# Charge and shape at a minibinder's interface with a bacterial protein

Arginines and methionines crowd the same face of this target. The charged groups are costly to strip of water unless they find polar partners, while the flexible, oily chains offer a surface for close nonpolar contact. A binder had to accommodate both. The target was a bacterial pyridoxamine 5'-phosphate oxidase N-terminal domain-containing protein, and the binder a 92-residue miniprotein. Every structure and binding outcome here was predicted by computation, and none was measured.

Target sequence: MLLPLAAEPFTAPTDRDMLPSERREFVRTHRTCVFGYRRRNDGPAMSIVYYIPTDAGELLVSTMAGRGKARIVERDPKVSLCVLDERWPFAYLQVYADATIDQDRDLAVDVMMAVGGRMSGRPLGDEARPQIRDMCERENRVVIRCRPYSTFATPPRHLHRNDQVNELSHWVSGVMPWDAADPVTG

Starting binder: MSLEDKKVLDKIEDDLQQIVMISALAVDGIKLTKKEKKKIKELKKKYDKKDKKEFDKLDEKYKKSGDEDIDQFLDDITMLAFQAGAMIPEDV

Modelled complex:
């Protein structure tokens, strides 16, 4: 099931790393990312995309089947989604995922309906669905299913005054598996 | 990509971006003026009536080139067109 847009996006803490559950909530409640995929002869190609989270933890991106995103993912399923909080101080989370192409046209229509809702700030009504289906058929739209497996984040250092920057040296970047449990507190 | 084709695509992109920029005011709760609503209507009508066909023709032409930078450029315009349509306020 595609998840609806959250009323308020999760706000990352500024004085500690996000817990694993908070990283999942950060991704679930934000709406755009820098989507990275691997060209053969360049550094990673990147574009800003809307993504739609599912209740199963996937991140869905619609594209035309003939586009480079789809073709490259079919050849090389390793992708990155860098999710940025659009509000200051611009916390971010890198999500590493394995991606597959799903040719289900009904799913592509559902994803584009959800994307339109995020773009407009309100869910699209069912009256938009016939036009979006028509577009998805004409454009041969498919869905990139991204299955996260790990994340990377650091606390935002730019919150502190210049004379406090050295005090942040003890904060470490955190890599964790996507499905990690939150630590048990003693 | 030829200079002539690039000029056509740049103009289409600019028109779509104007729709998005004006519509973003309404998404943020700012009431659009009568002039702004008229501008969006004119640009959208032009896109639907003429520019979409020109874009689709050029998209198909350059899809065959295999150039990945052109591919991203065309993909960005495709999504900008979707965004422009989705953001237009209901009262326009």
């Amino acid at each position: 099931m595609l998840l609806p847009l959250a009323a308020e996006p999760f706000t990352a803490p500024t004085d500690r790393d996000m817990l694993p559950s908070e990283r999942r909530e950060f991704v679930r409640t934000h709406r755009t990312c820098v989507f990275g995929y691997r060209r053969r002869n360049d550094g990673p190609a990147m574009s800003i995309v809307y993504y739609i989270p599912t209740d199963a933890g996937e991140l869905l991106v619609s594209t035309m089947a003939g586009r480079g995103k789809a073709r490259i993912v079919e050849r090389d399923p390793k992708v990155s989604l860098c999710v940025l909080d659009e509000r200051w101080p611009f916390a971010y989370l890198q999500v590493y995922a394995d991606a597959t192409i799903d040719q289900d046209r009904d799913l592509a229509v559902d994803v584009m309906m959800a994307v339109g809702g995020r773009m407009s700030g309100r869910p699209l009504g069912d009256e938009a669905r016939p036009q979006i289906r028509d577009m998805c058929e004409r454009e041969n739209r498919v869905v990139i299913r991204c299955r996260p497996y790990s994340t990377f984040a650091t606390p935002p250092r730019h919150l502190h005054r210049n004379d406090q920057v050295n005090e942040l040296s003890h904060w470490v970047s955190g890599v964790m598996p996507w499905d990690a449990a939150d630590p048990v507190t003693g | 990509m030829s200079l002539e084709d690039k000029k056509v695509l740049d103009k289409i992109e600019d028109d779509l971006q104007q729709i998005v920029m004006i519509s973003a005011l309404a998404v943020d709760g700012i009431k659009l003026t009568k002039k702004e609503k008229k501008k969006i209507k004119e640009l959208k009508k032009k896109y639907d009536k003429k520019d979409k066909k020109e874009f689709d023709k050029l998209d198909e032409k350059y899809k065959k080139s295999g150039d990945e930078d052109i591919d991203q450029f065309l993909d960005d315009i495709t999504m900008l067109a979707f965004q422009a349509g989705a953001m237009i306020p209901e009262d326009v």

The binder met the target mainly through its third helix, acidic at one end and hydrophobic toward the other. Each round edited the reference, the best design so far, which changed only when a variant improved on it.

## The two ends of the third helix

In round 1, K63Y with D69G greatly weakened predicted binding. In the binder's second helix, Tyr63 reached the target's Arg67 and the backbone of Gly66, where lysine had made no lasting contact. Gly69, however, gave up the salt bridge to the target's Arg39, and the binder's Asp71 and Gln72 lost backbone hydrogen bonds. Removing the charge and loosening the helix with glycine may both have hurt.

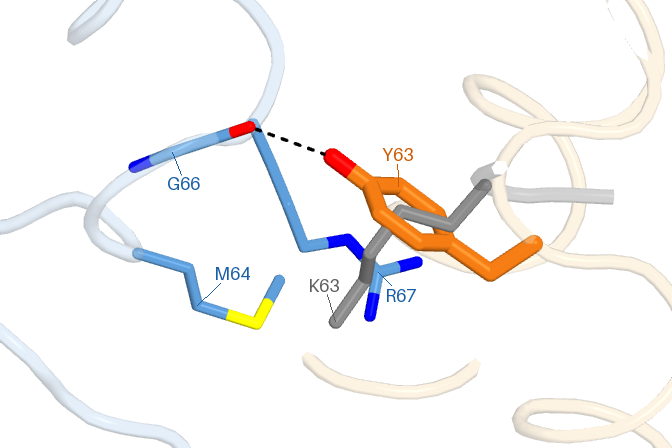
K63Y beside the target's Gly66 and Arg67, with the old side chain gray, the new one orange and target residues blue. These views use one predicted model apiece and draw its polar contacts as dashes; the text follows the consensus of the predictions, so the two can differ.

Carrying F82I and A86T, the modelled complex in round 2 appeared less stable than the reference. The binder's Phe82 had nestled among the target's Met112, Val115, Gly116, Met119, Ile132 and Met135, but isoleucine touched only the methionines. Thr86 added contact with the target's Met119, apparently too little to offset a poorly filled pocket.

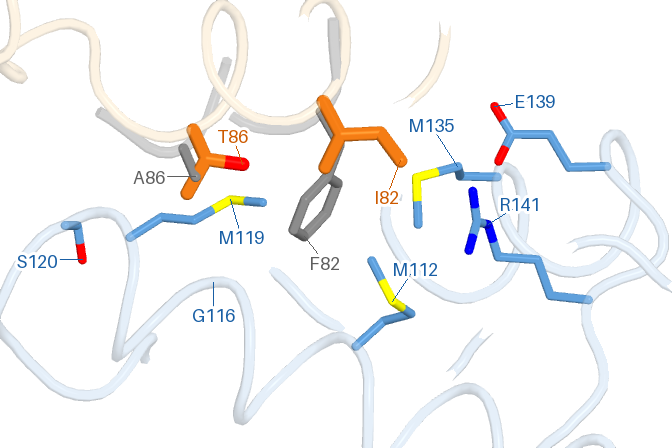
F82I and A86T with the target's Met112, Gly116, Met119 and Met135.

## The acidic stretch and its surroundings

When D75F was introduced in round 3, the predicted verdict was severe impairment. The binder's Asp75 had formed salt bridges with the target's Arg67 and Lys69, which a phenyl ring cannot do. The variant could not be placed reliably, so the loss of charge pairing remained an inferred cause.

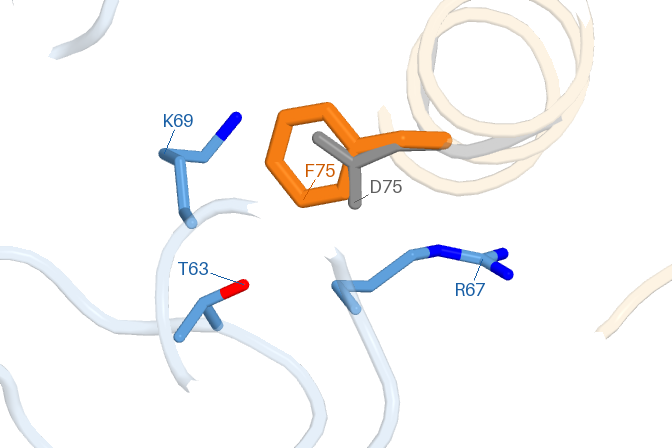
D75F, laid onto the earlier design's pose, near the target's Arg67 and Lys69.

In round 4's E68R variant, predicted recognition was far poorer than in the reference. The binder's Glu68 had rested against the target's Arg39, hydrogen-bonding to it through the backbone. No dependable pose emerged with arginine, plausibly because it brought like charges together.

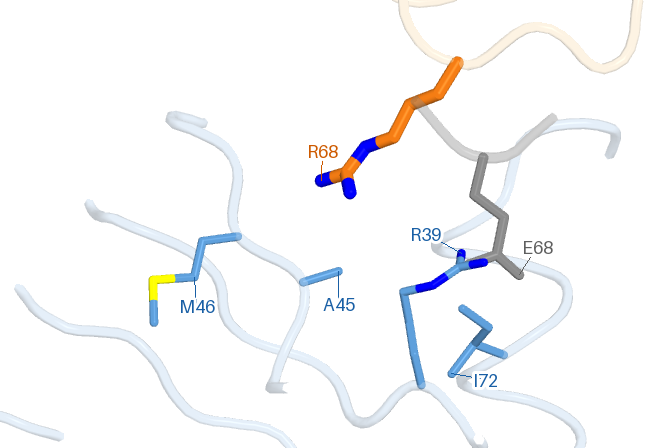
E68R near the target's Arg39 and Ile72.

Round 5's variant, D75N with E90F, was predicted to be strongly affinity-lowering. It removed the binder carboxylates that had paired with the target's Arg67 and Lys69 and, from the loop after the third helix, with Arg122. Its placement was uncertain. Asparagine nearly preserves aspartate's shape, which pointed to charge, though E90F could have shared the blame.

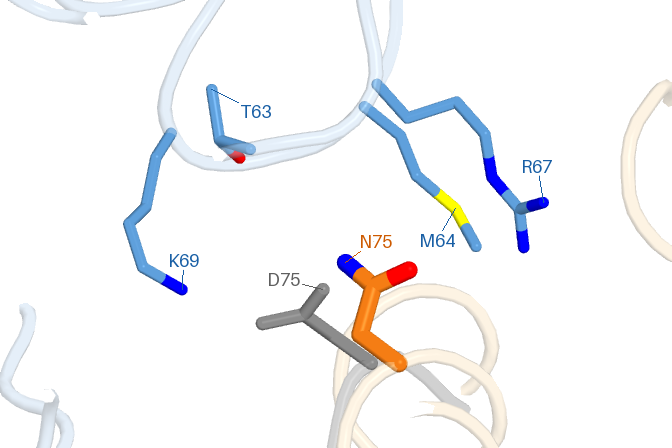
D75N near the target's Arg67 and Lys69.

For V27S with D71I in round 6, the computed consequence was a loss in binding. Ser27, in the binder's first helix, only grazed the target's Ser120, which valine had covered. Ile71 still leaned on the target's Arg67 but could not supply aspartate's hydrogen bond to the Gly68 backbone. The binder's Asp75 also lost its bridge to the target's Lys69, and new contacts with the target's Tyr37 and Met64 did not compensate.

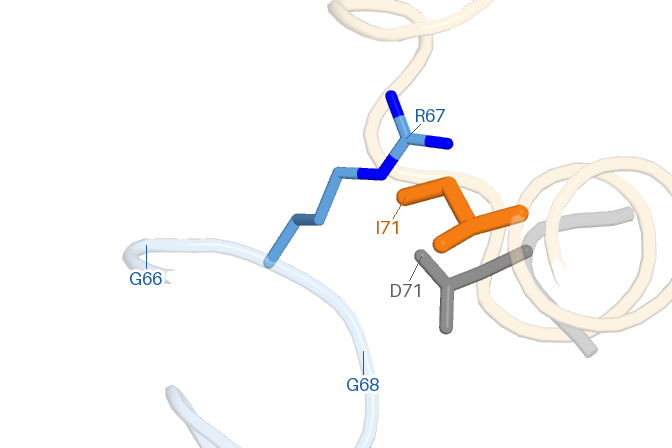
D71I beside the target's Arg67 and Gly68.

In round 7, D71E with A86L weakened predicted binding. Glu71 kept aspartate's contacts and added a salt bridge to the target's Arg71, while Leu86 extended to the target's Leu124. Yet the binder's Leu74 lost its backbone hydrogen bond to the target's Arg67, and Asp75 again parted from the target's Lys69. The longer side chains may have nudged the helix out of place.

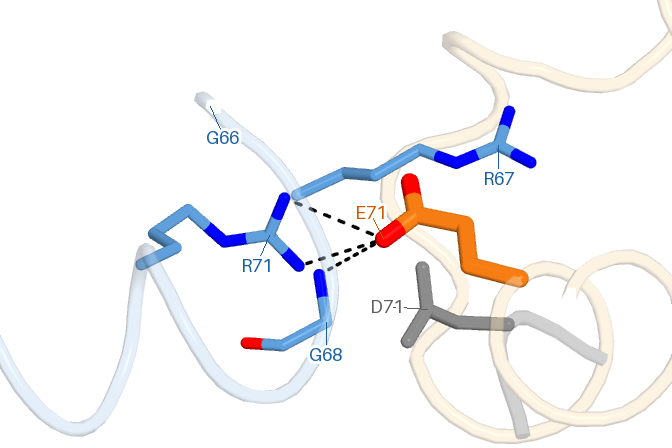
D71E with the target's Arg67, Gly68 and Arg71.

## The methionine-rich face

Carrying M21E and A86V, round 8's modelled complex appeared more stable, and it became the reference. Binder position 21, in the first helix, made no persistent contact before or after. Val86 kept alanine's contact with the target's Gly116 and added Met119. A compact nonpolar group probably suited the shallow spot over that glycine, although the edits were not tested apart.

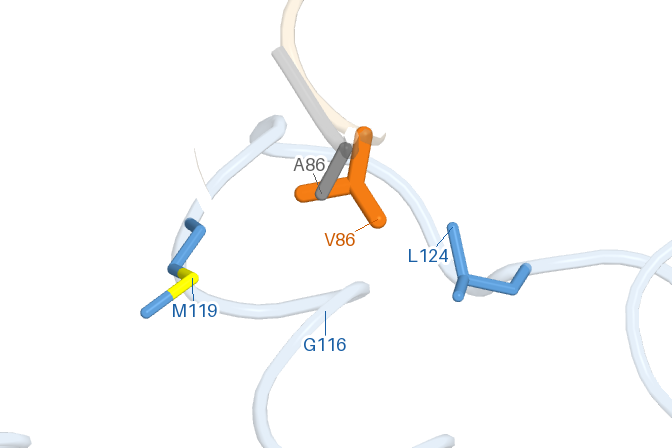
A86V against the target's Gly116 and Met119.

When Q83E was introduced in round 9, the predicted verdict was essentially no change, and the edit was not kept. Glutamate lay against the target's Met119 as glutamine had, suggesting that their shared carbon chain mattered more than the tip. The binder's Gln72 gained a hydrogen bond to the target's Tyr37 without evident benefit.

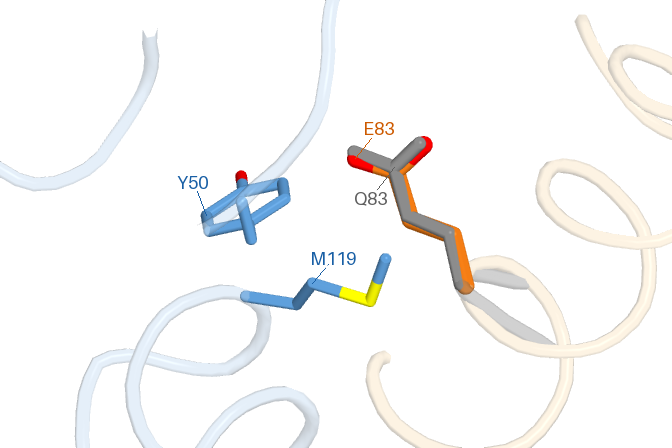
Q83E near the target's Tyr50 and Met119.

In round 10's T78F variant, predicted recognition improved, and the edit was carried forward. The binder's Thr78 had hydrogen-bonded to the target's Arg67, whereas phenylalanine settled against Met135, Glu139 and Arg141. The binder's Asp56 gained a salt bridge to the target's Arg138, while some hydrogen bonds to Arg39 and Arg67 vanished. Burying more surface, including the carbon stems of charged residues, plausibly outweighed those losses.

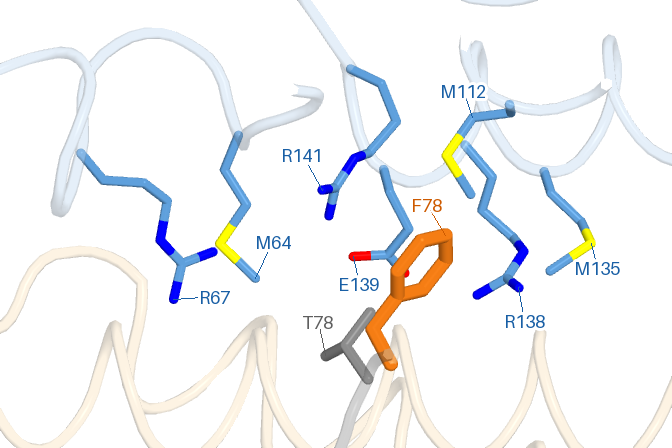
T78F among the target's Arg67, Met135, Glu139 and Arg141.

Round 11's variant, F78L with M79V, was predicted to be roughly affinity-preserving and was not adopted. Of the ring's partners, Leu78 retained only the target's Glu139, and Val79 lost methionine's contact with the target's Met112. Salt bridges from the binder's Asp56 and Asp75 also disappeared. The contacts did not explain why so little changed.

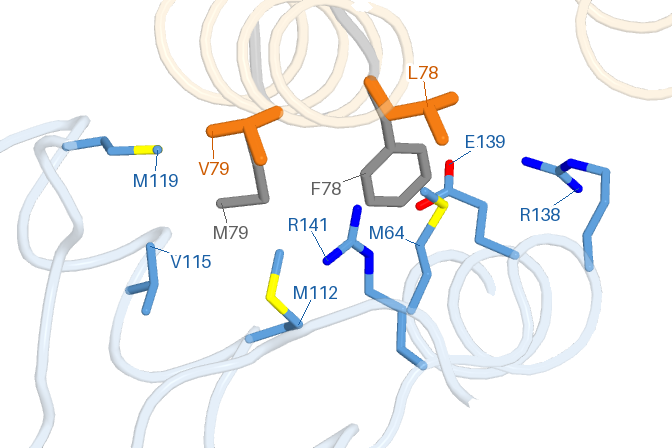
F78L and M79V with the target's Met112, Met119, Glu139 and Arg141.

## The flanks of the helix

For E68R with Q83V in round 12, the computed consequence was a large loss in binding. By now the binder's Glu68 formed a salt bridge with the target's Arg39 and touched Ile72, while the binder's Gln83 still met the target's Met119. The variant had no trustworthy pose. Since E68R alone had fared as badly, little could be learned about Val83.

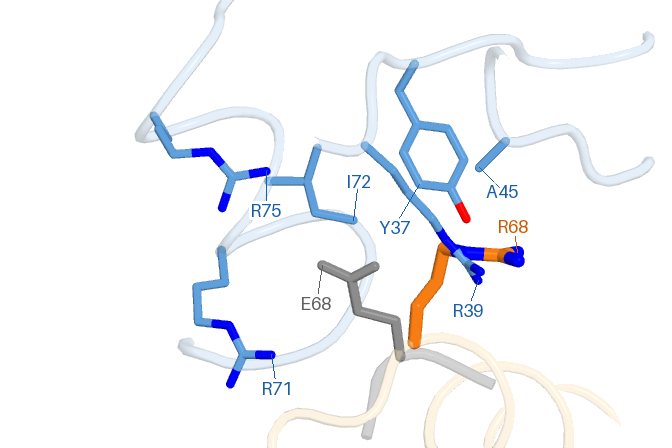
E68R, laid onto the earlier design's pose, near the target's Arg39, Arg71 and Ile72.

In round 13, E68Y with L74Y greatly weakened predicted binding, again leaving the pose unresolved. Tyr68 could not replace the salt bridge to the target's Arg39, and Tyr74 added bulk where leucine had just brushed the target's Met64 and Arg67. Even without charge reversal, losing the acid may have been costly, though crowding was also possible.

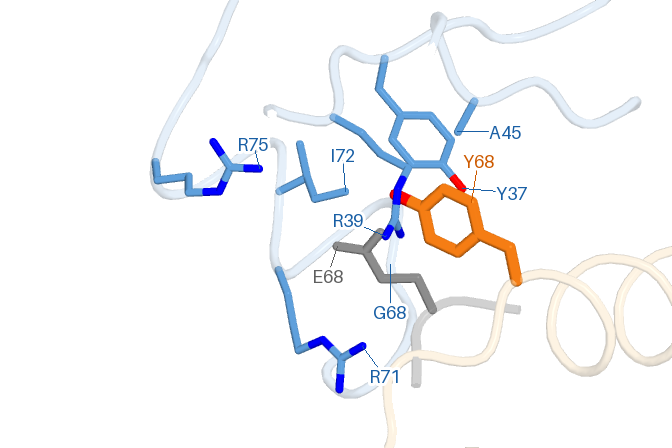
E68Y near the target's Tyr37, Arg39 and Ile72.

Carrying V27R and L74I, round 14's modelled complex appeared more stable and replaced the reference. Arg27 kept contact with the target's Ser120 and added a hydrogen bond to the Met119 backbone, as a long donor side chain can. Ile74 remained as peripheral as leucine, and the binder's Phe78 exchanged the target's Met135 and Arg141 for Met64. The new hydrogen bond was a plausible contributor, but neither edit was isolated.

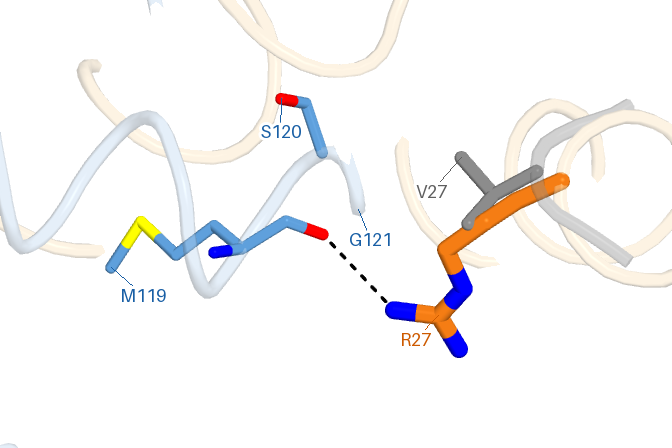
V27R beside the target's Met119, Ser120 and Gly121.

When D69I and D71N were introduced in round 15, the predicted verdict was severe impairment. The binder's Asp69 had paired with the target's Arg39, and Asp71 with the target's Arg67 and Gly68 backbone. No convincing placement was found, consistent with a need for negative charge facing these loops.

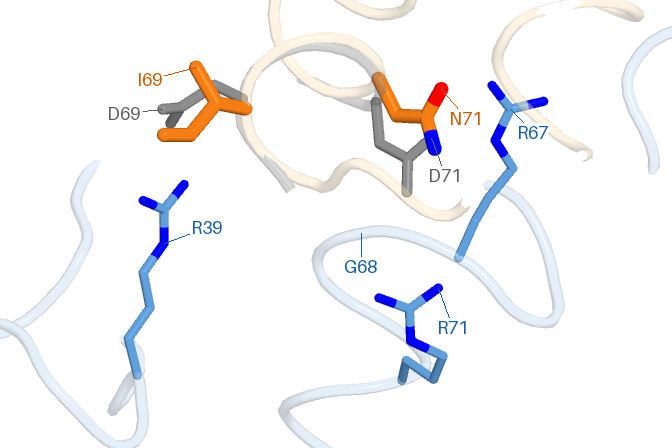
D69I and D71N, laid onto the earlier design's pose, near the target's Arg39, Arg67 and Gly68.

In round 16's V86Y variant, predicted recognition was poorer than in the reference. Tyrosine left valine's seat on the target's Gly116 and Met119 for Ser120 and Leu124, suggesting that the ring was too large. The binder's Gln72 lost a hydrogen bond to the target's Lys69, and gains elsewhere, including a bridge from the binder's Glu90 to the target's Arg122, did not make up the difference.

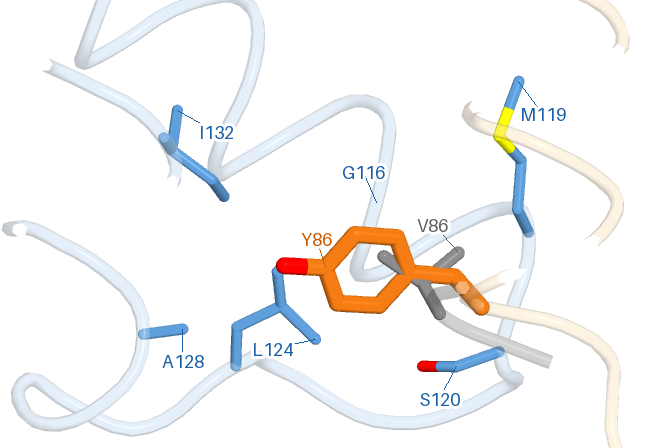
V86Y with the target's Gly116, Met119, Ser120 and Leu124.

## The interface as a whole

The best design came from round 14 and carried M21E, V27R, L74I, T78F and A86V. It was predicted to bind far better than the start, with a confidently modelled interface.

Final binder: MSLEDKKVLDKIEDDLQQIVEISALARDGIKLTKKEKKKIKELKKKYDKKDKKEFDKLDEKYKKSGDEDIDQFIDDIFMLAFQAGVMIPEDV

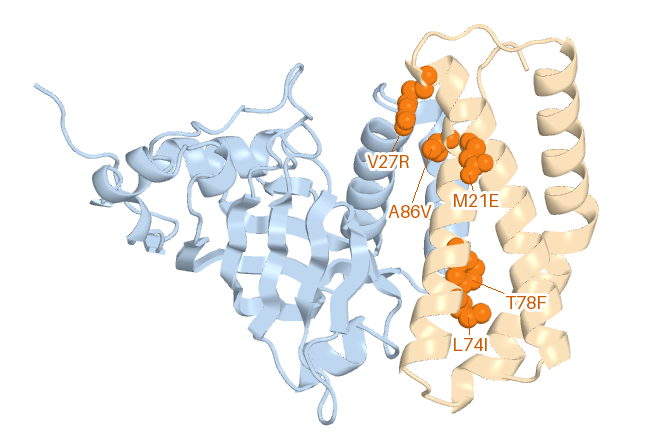
The final complex, with the target pale blue, the binder pale orange and side chains that differ from the start as orange spheres.

The predictions favored a helix with an acidic end and a fitted hydrophobic face. The binder's Glu68 and Asp69 paired with the target's Arg39, Asp71 with the target's Arg67, and Asp75, in the final pose, with the target's Arg141. Phe82 filled the methionine-lined pocket, supported by Met79 and Gln83. Binder position 78 favored a hydrophobic residue, phenylalanine or perhaps leucine, over threonine. The best design also had a compact valine at 86 and an arginine at 27 reaching the target's backbone, though each arrived with another edit.

The predictions argued against removing or reversing the acidic charges, particularly at binder positions 68 and 75, against a large ring at 86 and, less certainly, against shrinking Phe82.